# Mutations in a nanobody designed against ribosomal RNA large subunit methyltransferase H

The starting design is a 123-residue nanobody (VHH) modelled against helices and adjoining loops of ribosomal RNA large subunit methyltransferase H from Thermotogaceae. All structures and changes in binding described here are computed predictions, not measurements.

Target sequence: MKIKIIVVGKLKGFATVAVQEYLKMLQGYSRIQIVQVKGSTYLDSSCDEHLLNQEAEQVMKHLKDDYVILLDERGKEYDSIGFAKHFEGLLALPKSLVFVIGGPFGVSETLRKRADEMISLSKLTFTHQLAVVVLLEQLLRAFKIINNEKYHY

Starting design: EVQLVESGGGLVQPGGSLRLSCAASGFTFSKATMSWVRQAPGKGLEWIGVIRPDGDITYNPSLKSLVTISRDNSKNTLYLQMNSLRAEDTATYYCARLARYGPGSSGDEENIWGQGTTVTVSS

Computed backbone of the complex, before any changes:
Amino acid sequence: MKIKIIVVGKLKGFATVAVQEYLKMLQGYSRIQIVQVKGSTYLDSSCDEHLLNQEAEQVMKHLKDDYVILLDERGKEYDSIGFAKHFEGLLALPKSLVFVIGGPFGVSETLRKRADEMISLSKLTFTHQLAVVVLLEQLLRAFKIINNEKYHY
Amino acid sequence: EVQLVESGGGLVQPGGSLRLSCAASGFTFSKATMSWVRQAPGKGLEWIGVIRPDGDITYNPSLKSLVTISRDNSKNTLYLQMNSLRAEDTATYYCARLARYGPGSSGDEENIWGQGTTVTVSS
Repeated sequence: MKIKIIVVGKLKGFATVAVQEYLKMLQGYSRIQIVQVKGSTYLDSSCDEHLLNQEAEQVMKHLKDDYVILLDERGKEYDSIGFAKHFEGLLALPKSLVFVIGGPFGVSETLRKRADEMISLSKLTFTHQLAVVVLLEQLLRAFKIINNEKYHY
Repeated sequence: EVQLVESGGGLVQPGGSLRLSCAASGFTFSKATMSWVRQAPGKGLEWIGVIRPDGDITYNPSLKSLVTISRDNSKNTLYLQMNSLRAEDTATYYCARLARYGPGSSGDEENIWGQGTTVTVSS
């Protein structure tokens, strides 16, 4: 199965290094593709639905008949064991999995409606770059749990 | 050639029970992780559960009270027992053999699915 992670915005500096390290650790489990789509420029802290829709259009270009998981604060929360069990079930589906990480103001309603489910990584807010790294860590942990592999402390 | 053939679907009344079978061939069944998945008409796919070679089972929590997965390695057969069926359980049910995802895997194995068997829950 192939996994795709679509992130709105660019990965820079520390995030690039962390992502490469996690992708190395994950290569024995799954082919993971990171897709960076252009984020909109927001004036001040105001949210503009038009800009969110532009971001959604960029994400939608990379979606086909995929199972789409949106990372969103409104999504279902899991502990590590619960996420691993759920992820194992998703791996049984006859669809490719796509995780979507939105920009600083989240995602448009159109993209929320396209998503097959929503998951929250934490009640805490993360930058999109850190959210990608956290997702990769959780995927690695899930694969290790599925295979009864030990964690390091 | 790997093959999975589901059977046992059909019409059942609400509150009824049904057991689906999946006959497997072309691989070492006793070493495979197997799964059931369903798709209701006009709906998305929903996983039901996963059974590992050692018999350990993970169920979808939303379906846990309705289903029991089992395997008979001597017959190369996977089973899905469904009880207290409701109209919303009307779906096509698919058997799957899961690809391996672990150390030493090249990551090039793919899941194998059957063609499915249809269950209709109706008065």

Residues are numbered sequentially along each chain, not by an antibody scheme. The binder's framework residues Val37, Leu45, Trp47 and Trp113 cover target Gly89 and Ala92 through Lys95, while CDR2 faces target Lys85 and Glu88. In CDR3, Leu98 rests on target Ala92, Asn111 hydrogen-bonds to the target backbone, and Tyr101 and Pro103 reach a patch that includes target Tyr29 and Phe143. This design is the first running best.

## E109V

Binder Glu109 in CDR3, which only grazes target Met1, becomes valine. Of the running best and the E109V variant, neither is predicted to be the better binder, and the mutation is not kept.

Val109 makes no lasting target contact, although binder Trp47 now touches target His86. The glutamate probably contributes little in this design.

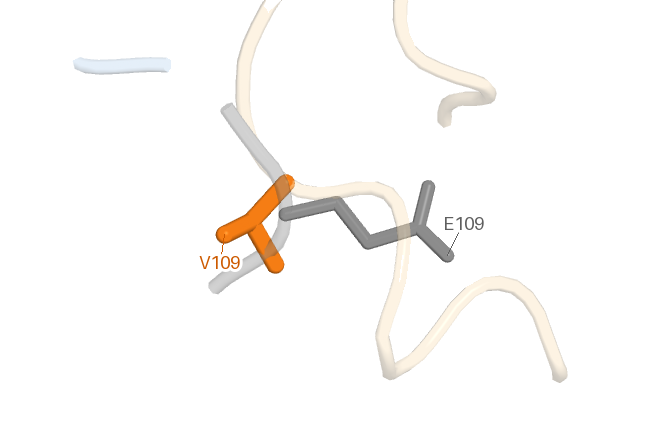
E109V, with the old side chain gray and the new one orange; target residues, blue in close-ups, are too distant to be drawn here. Here and below, any dashes link polar atoms that lie close in one sampled model; some don't hold up in repeat predictions, and the text doesn't count them.

## G102R and N111D

Two CDR3 residues change together. Binder Gly102, which brushes target Gly28, Tyr29, Asn147 and Glu149, becomes arginine, and Asn111, which hydrogen-bonds to the backbone of target Leu91, becomes aspartate. The predicted grip on the target is greatly loosened, and both mutations are dropped.

The variant cannot be placed reliably on the target. Arginine may crowd a space that suits glycine, and aspartate lacks asparagine's hydrogen-bond donor, but their effects cannot be separated.

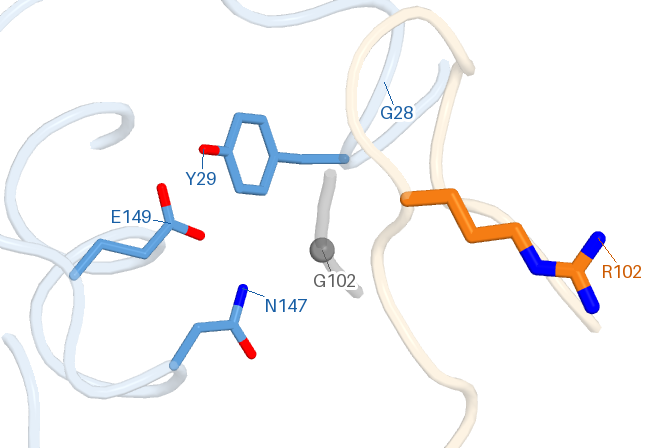
G102R, with the variant laid onto the earlier design's pose, beside target Gly28, Tyr29, Asn147 and Glu149.

## K31S

Serine replaces binder Lys31, a CDR1 residue with no persistent target contact. Predicted binding after K31S is on par with that of the running best, which stays unchanged.

Ser31 is equally uninvolved, though binder Tyr101 picks up a contact with target Tyr29. The position seems to lie outside the interface.

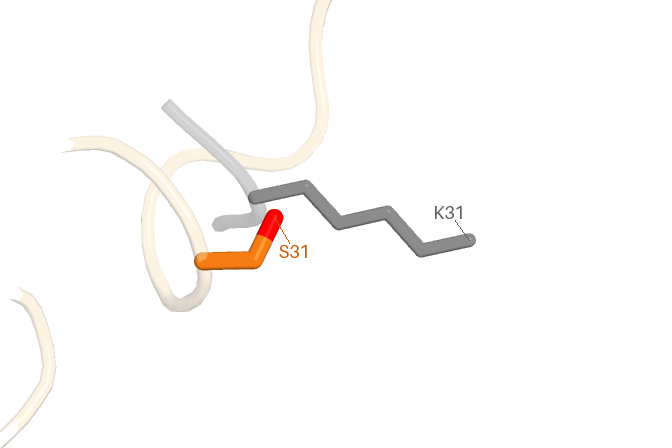
K31S, with no target residue near enough to be drawn.

## P103K

Binder Pro103 in CDR3, which lies against target Tyr29 and Glu149, becomes lysine. Between the running best and this variant, the prediction favors neither, so proline stays.

Lys103 forms no stable contact, even with the oppositely charged target Glu149. The proline's packing therefore appears dispensable.

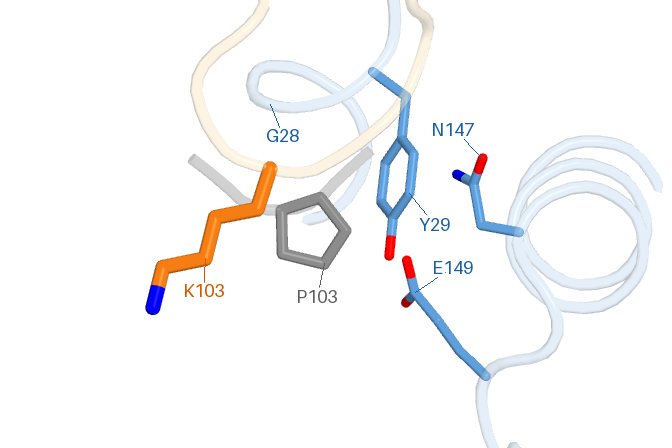
P103K near target Gly28, Tyr29, Asn147 and Glu149.

## T58E

The binder is altered at Thr58, where glutamate replaces a CDR2 side chain resting on target Lys85. Its modelled hold on the target weakens, and the variant is set aside.

No dependable bound arrangement emerges. Although glutamate could in principle pair with Lys85, target Glu88 is also close and may repel it.

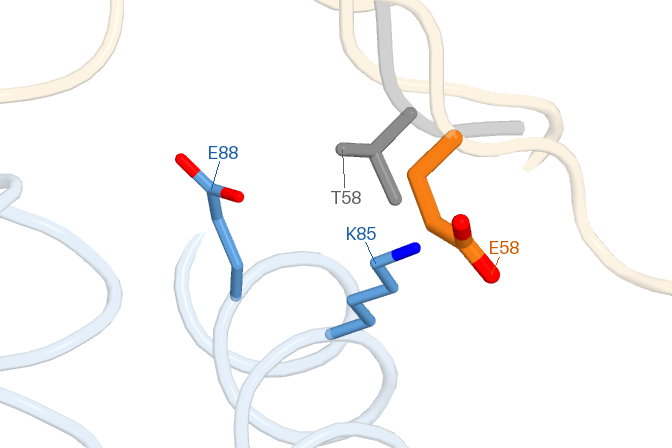
T58E beside target Lys85 and Glu88.

## P103Y

Tyrosine takes the place of binder Pro103, next to target Tyr29 and Glu149. Binding after P103Y is predicted to be worse than that of the running best, so proline is retained.

The variant's position on the target is uncertain. Since lysine is tolerated here, the cost probably comes from fitting in a bulky, rigid ring more than from losing proline.

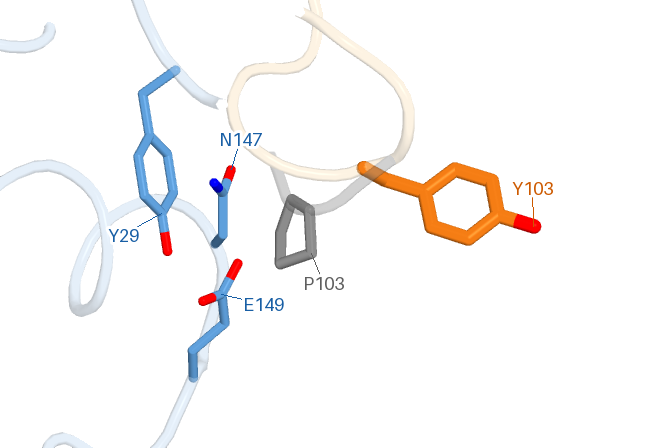
P103Y with target Tyr29, Asn147 and Glu149.

## V50K

Binder Val50 in CDR2, which sits against target Glu88, becomes lysine. Of the two designs, the running best is the better predicted binder and is kept.

The variant has no well-defined binding mode. A long, charged side chain may fit poorly where compact valine sits, and the cost of stripping away its water could outweigh any attraction to Glu88.

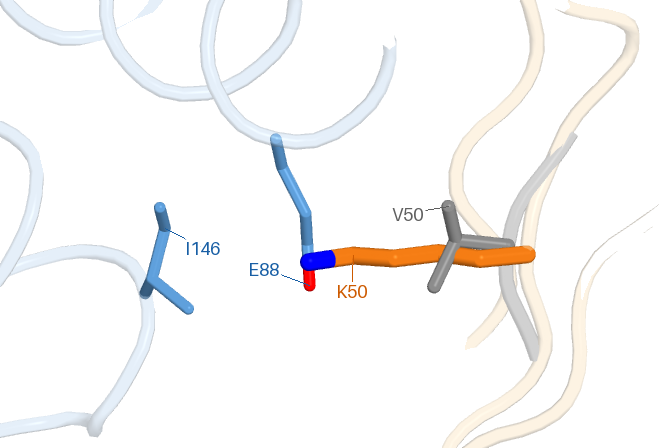
V50K, superimposed on the earlier design's pose, with target Glu88 and Ile146.

## R52S

The binder's Arg52, a CDR2 residue that forms a salt bridge with target Glu88, is shortened to serine. The expected grip is thereby loosened, and the mutation is discarded.

New contacts cannot be assigned with confidence. Serine is uncharged and probably too short to reach Glu88, leaving nothing in place of the salt bridge.

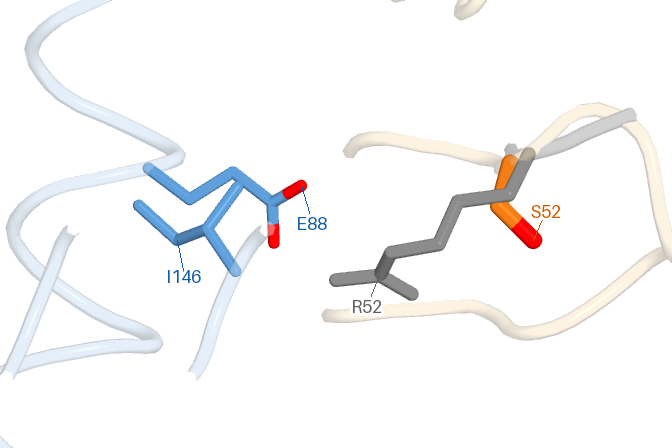
R52S with target Glu88 and Ile146.

## Y101R and P103R

Binder Tyr101 and Pro103 both become arginine. Tyr101 nestles against target Met1, Leu91 and Phe143 and makes a backbone hydrogen bond to Asn147, while Pro103 touches target Tyr29 and Glu149. Computed binding is about level with that of the running best, and neither mutation is adopted.

Arg101 keeps the Phe143 contact and the backbone bond but loses Met1 and Leu91. Arg103 gives up the proline's contacts and sits near the like charge of target Lys144. These contacts do not explain why the pair is tolerated.

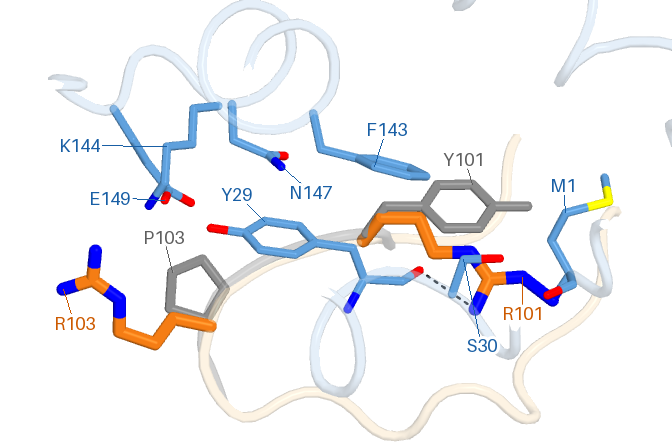
Y101R and P103R among target Met1, Tyr29, Phe143, Lys144, Asn147 and Glu149.

## Y101Q

Glutamine replaces binder Tyr101, the CDR3 residue that meets target Met1, Leu91, Phe143 and Asn147. Of the running best and the Y101Q variant, the former is predicted to bind better, so tyrosine remains.

The variant finds no convincing placement. Glutamine may be too short and polar to cover this hydrophobic patch, whereas tyrosine's ring, or arginine's long side chain in the double mutant, can reach Phe143.

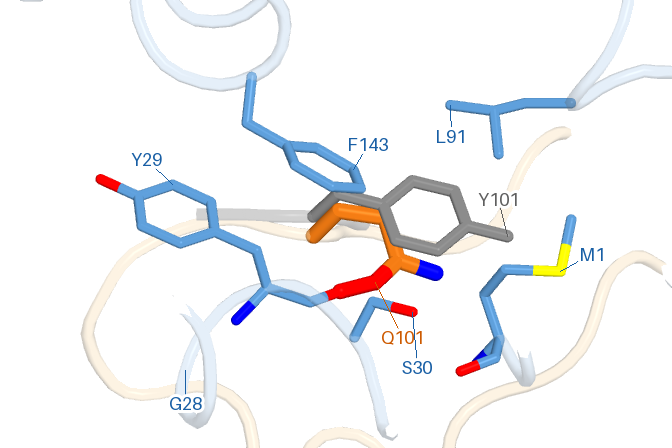
Y101Q with target Met1, Tyr29, Leu91 and Phe143 among the residues drawn.

## R52H and A99P

Binder Arg52, the salt-bridge partner of target Glu88, becomes histidine, and Ala99, a CDR3 residue without a stable target contact, becomes proline. The predicted grip tightens, and this variant becomes the running best.

His52 hydrogen-bonds to Glu88, while Pro99 still makes no regular contact. Elsewhere, binder Tyr101 gains packing against target Tyr29, and the backbones of binder Glu109 and target Met1 form a hydrogen bond. Histidine may be a compact partner for Glu88 and proline may stiffen CDR3, but neither can be credited alone.

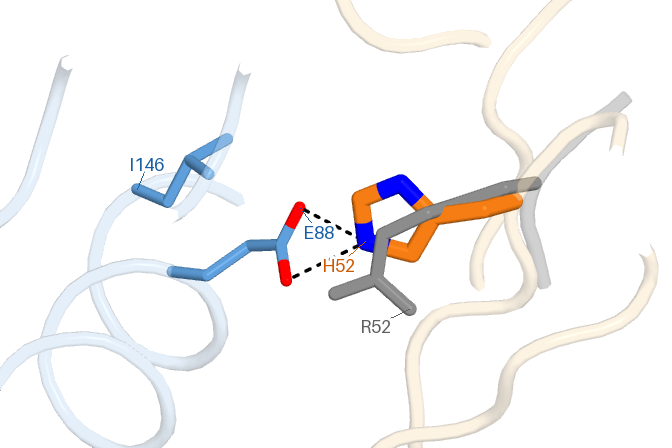
R52H beside target Glu88 and Ile146.

## N111L

Leucine replaces binder Asn111, which hydrogen-bonds to the backbone of target Leu91. Predicted binding after N111L is better than that of the running best, and the mutation is carried forward.

Leu111 trades that bond for packing against target Ala92 and Pro94. Binder Val37 gains contact with target Leu93, and binder Trp113 hydrogen-bonds to the Ala92 backbone. Backbone bonds from binder Gly102 to target Gly28 and binder Gly107 to target Met1 are lost, as is a salt bridge from binder Asp108 to target Arg31. A closer fit to the nonpolar stretch may outweigh these losses in this particular design.

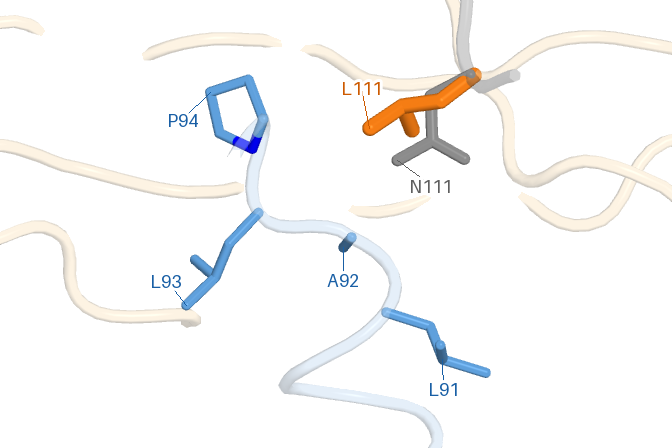
N111L with target Leu91, Ala92, Leu93 and Pro94.

## T58W

Binder Thr58, in contact with target Lys85, becomes tryptophan. Of the two designs, the T58W variant is the better predicted binder, and it takes over as the running best.

Trp58 lies against both Lys85 and Glu88 of the target and hydrogen-bonds to the latter. Its broad ring probably covers their aliphatic portions, and its NH offers Glu88 a donor where glutamate offers a like charge.

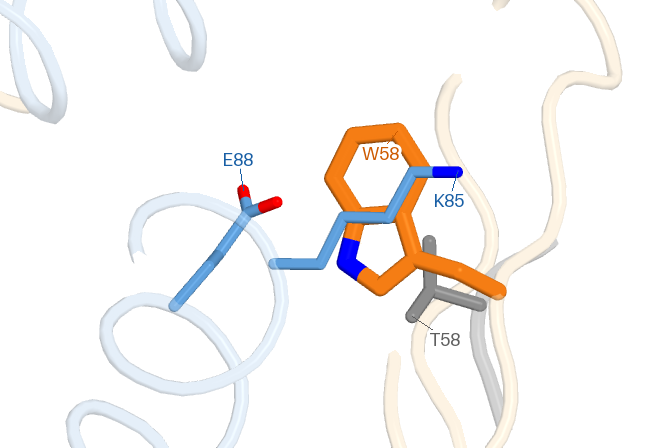
T58W beside target Lys85 and Glu88.

## H52W

The binder's His52, which touches and hydrogen-bonds to target Glu88, is changed to tryptophan. The modelled grip loosens sharply, and histidine is retained.

No trustworthy complex is obtained. Tryptophan can also donate a hydrogen bond, so the likely problem is its size or geometry, perhaps because binder Trp58 already occupies space beside Glu88.

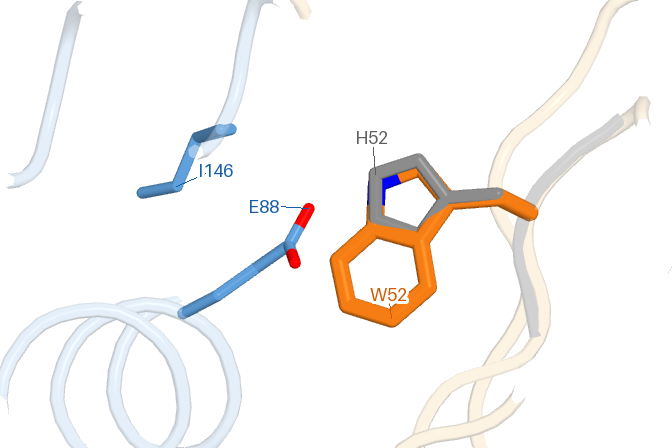
H52W, overlaid on the earlier design's pose, with target Glu88 and Ile146.

## L111N

Binder Leu111, which rests on target Ala92 and Pro94, reverts to asparagine. Binding is computed to be on par with that of the running best, which keeps leucine.

Asn111 again bonds to the backbone of target Leu91, and the backbone bond between binder Gly107 and target Met1 returns. Binder Trp47 and Trp113 gain contacts with target Lys85 and Leu93, respectively. Leucine's earlier advantage thus seems to depend on context: with Trp58 present, the polar and nonpolar arrangements serve about equally.

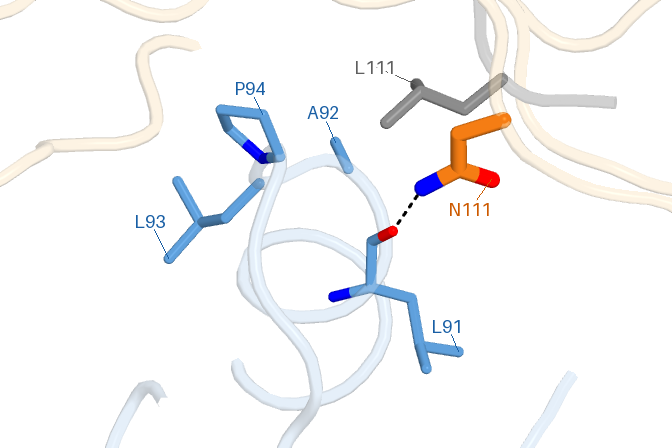
L111N with target Leu91, Ala92, Leu93 and Pro94.

## The resulting design

The best design overall carries R52H, T58W, A99P and N111L. It is predicted to bind far better than the starting design, although confidence in its modelled interface is only moderate.

Final sequence: EVQLVESGGGLVQPGGSLRLSCAASGFTFSKATMSWVRQAPGKGLEWIGVIHPDGDIWYNPSLKSLVTISRDNSKNTLYLQMNSLRAEDTATYYCARLPRYGPGSSGDEELIWGQGTTVTVSS

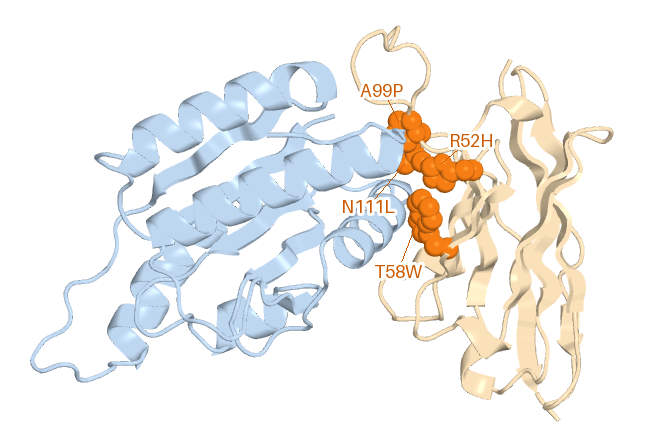
The whole final complex, with the target pale blue, the binder pale orange and the side chains that differ from the start as orange spheres.

## What this target wants from a binder

The predictions favor a CDR2 built around target Glu88, with compact valine at binder position 50, a side chain at 52 that can bond to the carboxylate, and tryptophan at 58 spanning target Lys85 and Glu88. Arginine or histidine serves at 52, though histidine's advantage is seen only together with Pro99.

The favored design also covers target Gly89 and Ala92 through Lys95 with the binder's hydrophobic Val37, Leu45, Trp47, Leu98 and Trp113, none of which is tested by mutation. Binder position 111 accepts leucine for packing or asparagine for a hydrogen bond. Position 101 appears to need a side chain large enough to reach target Phe143, such as tyrosine, while the changes tried at binder positions 31 and 109 matter little.

The predictions disfavor lysine at binder position 50, serine or tryptophan at 52, glutamate at 58, glutamine at 101, tyrosine at 103, and Arg102 combined with Asp111. Overall, they favor well-fitted packing and hydrogen bonding over adding a charge simply because the target has an opposite one nearby.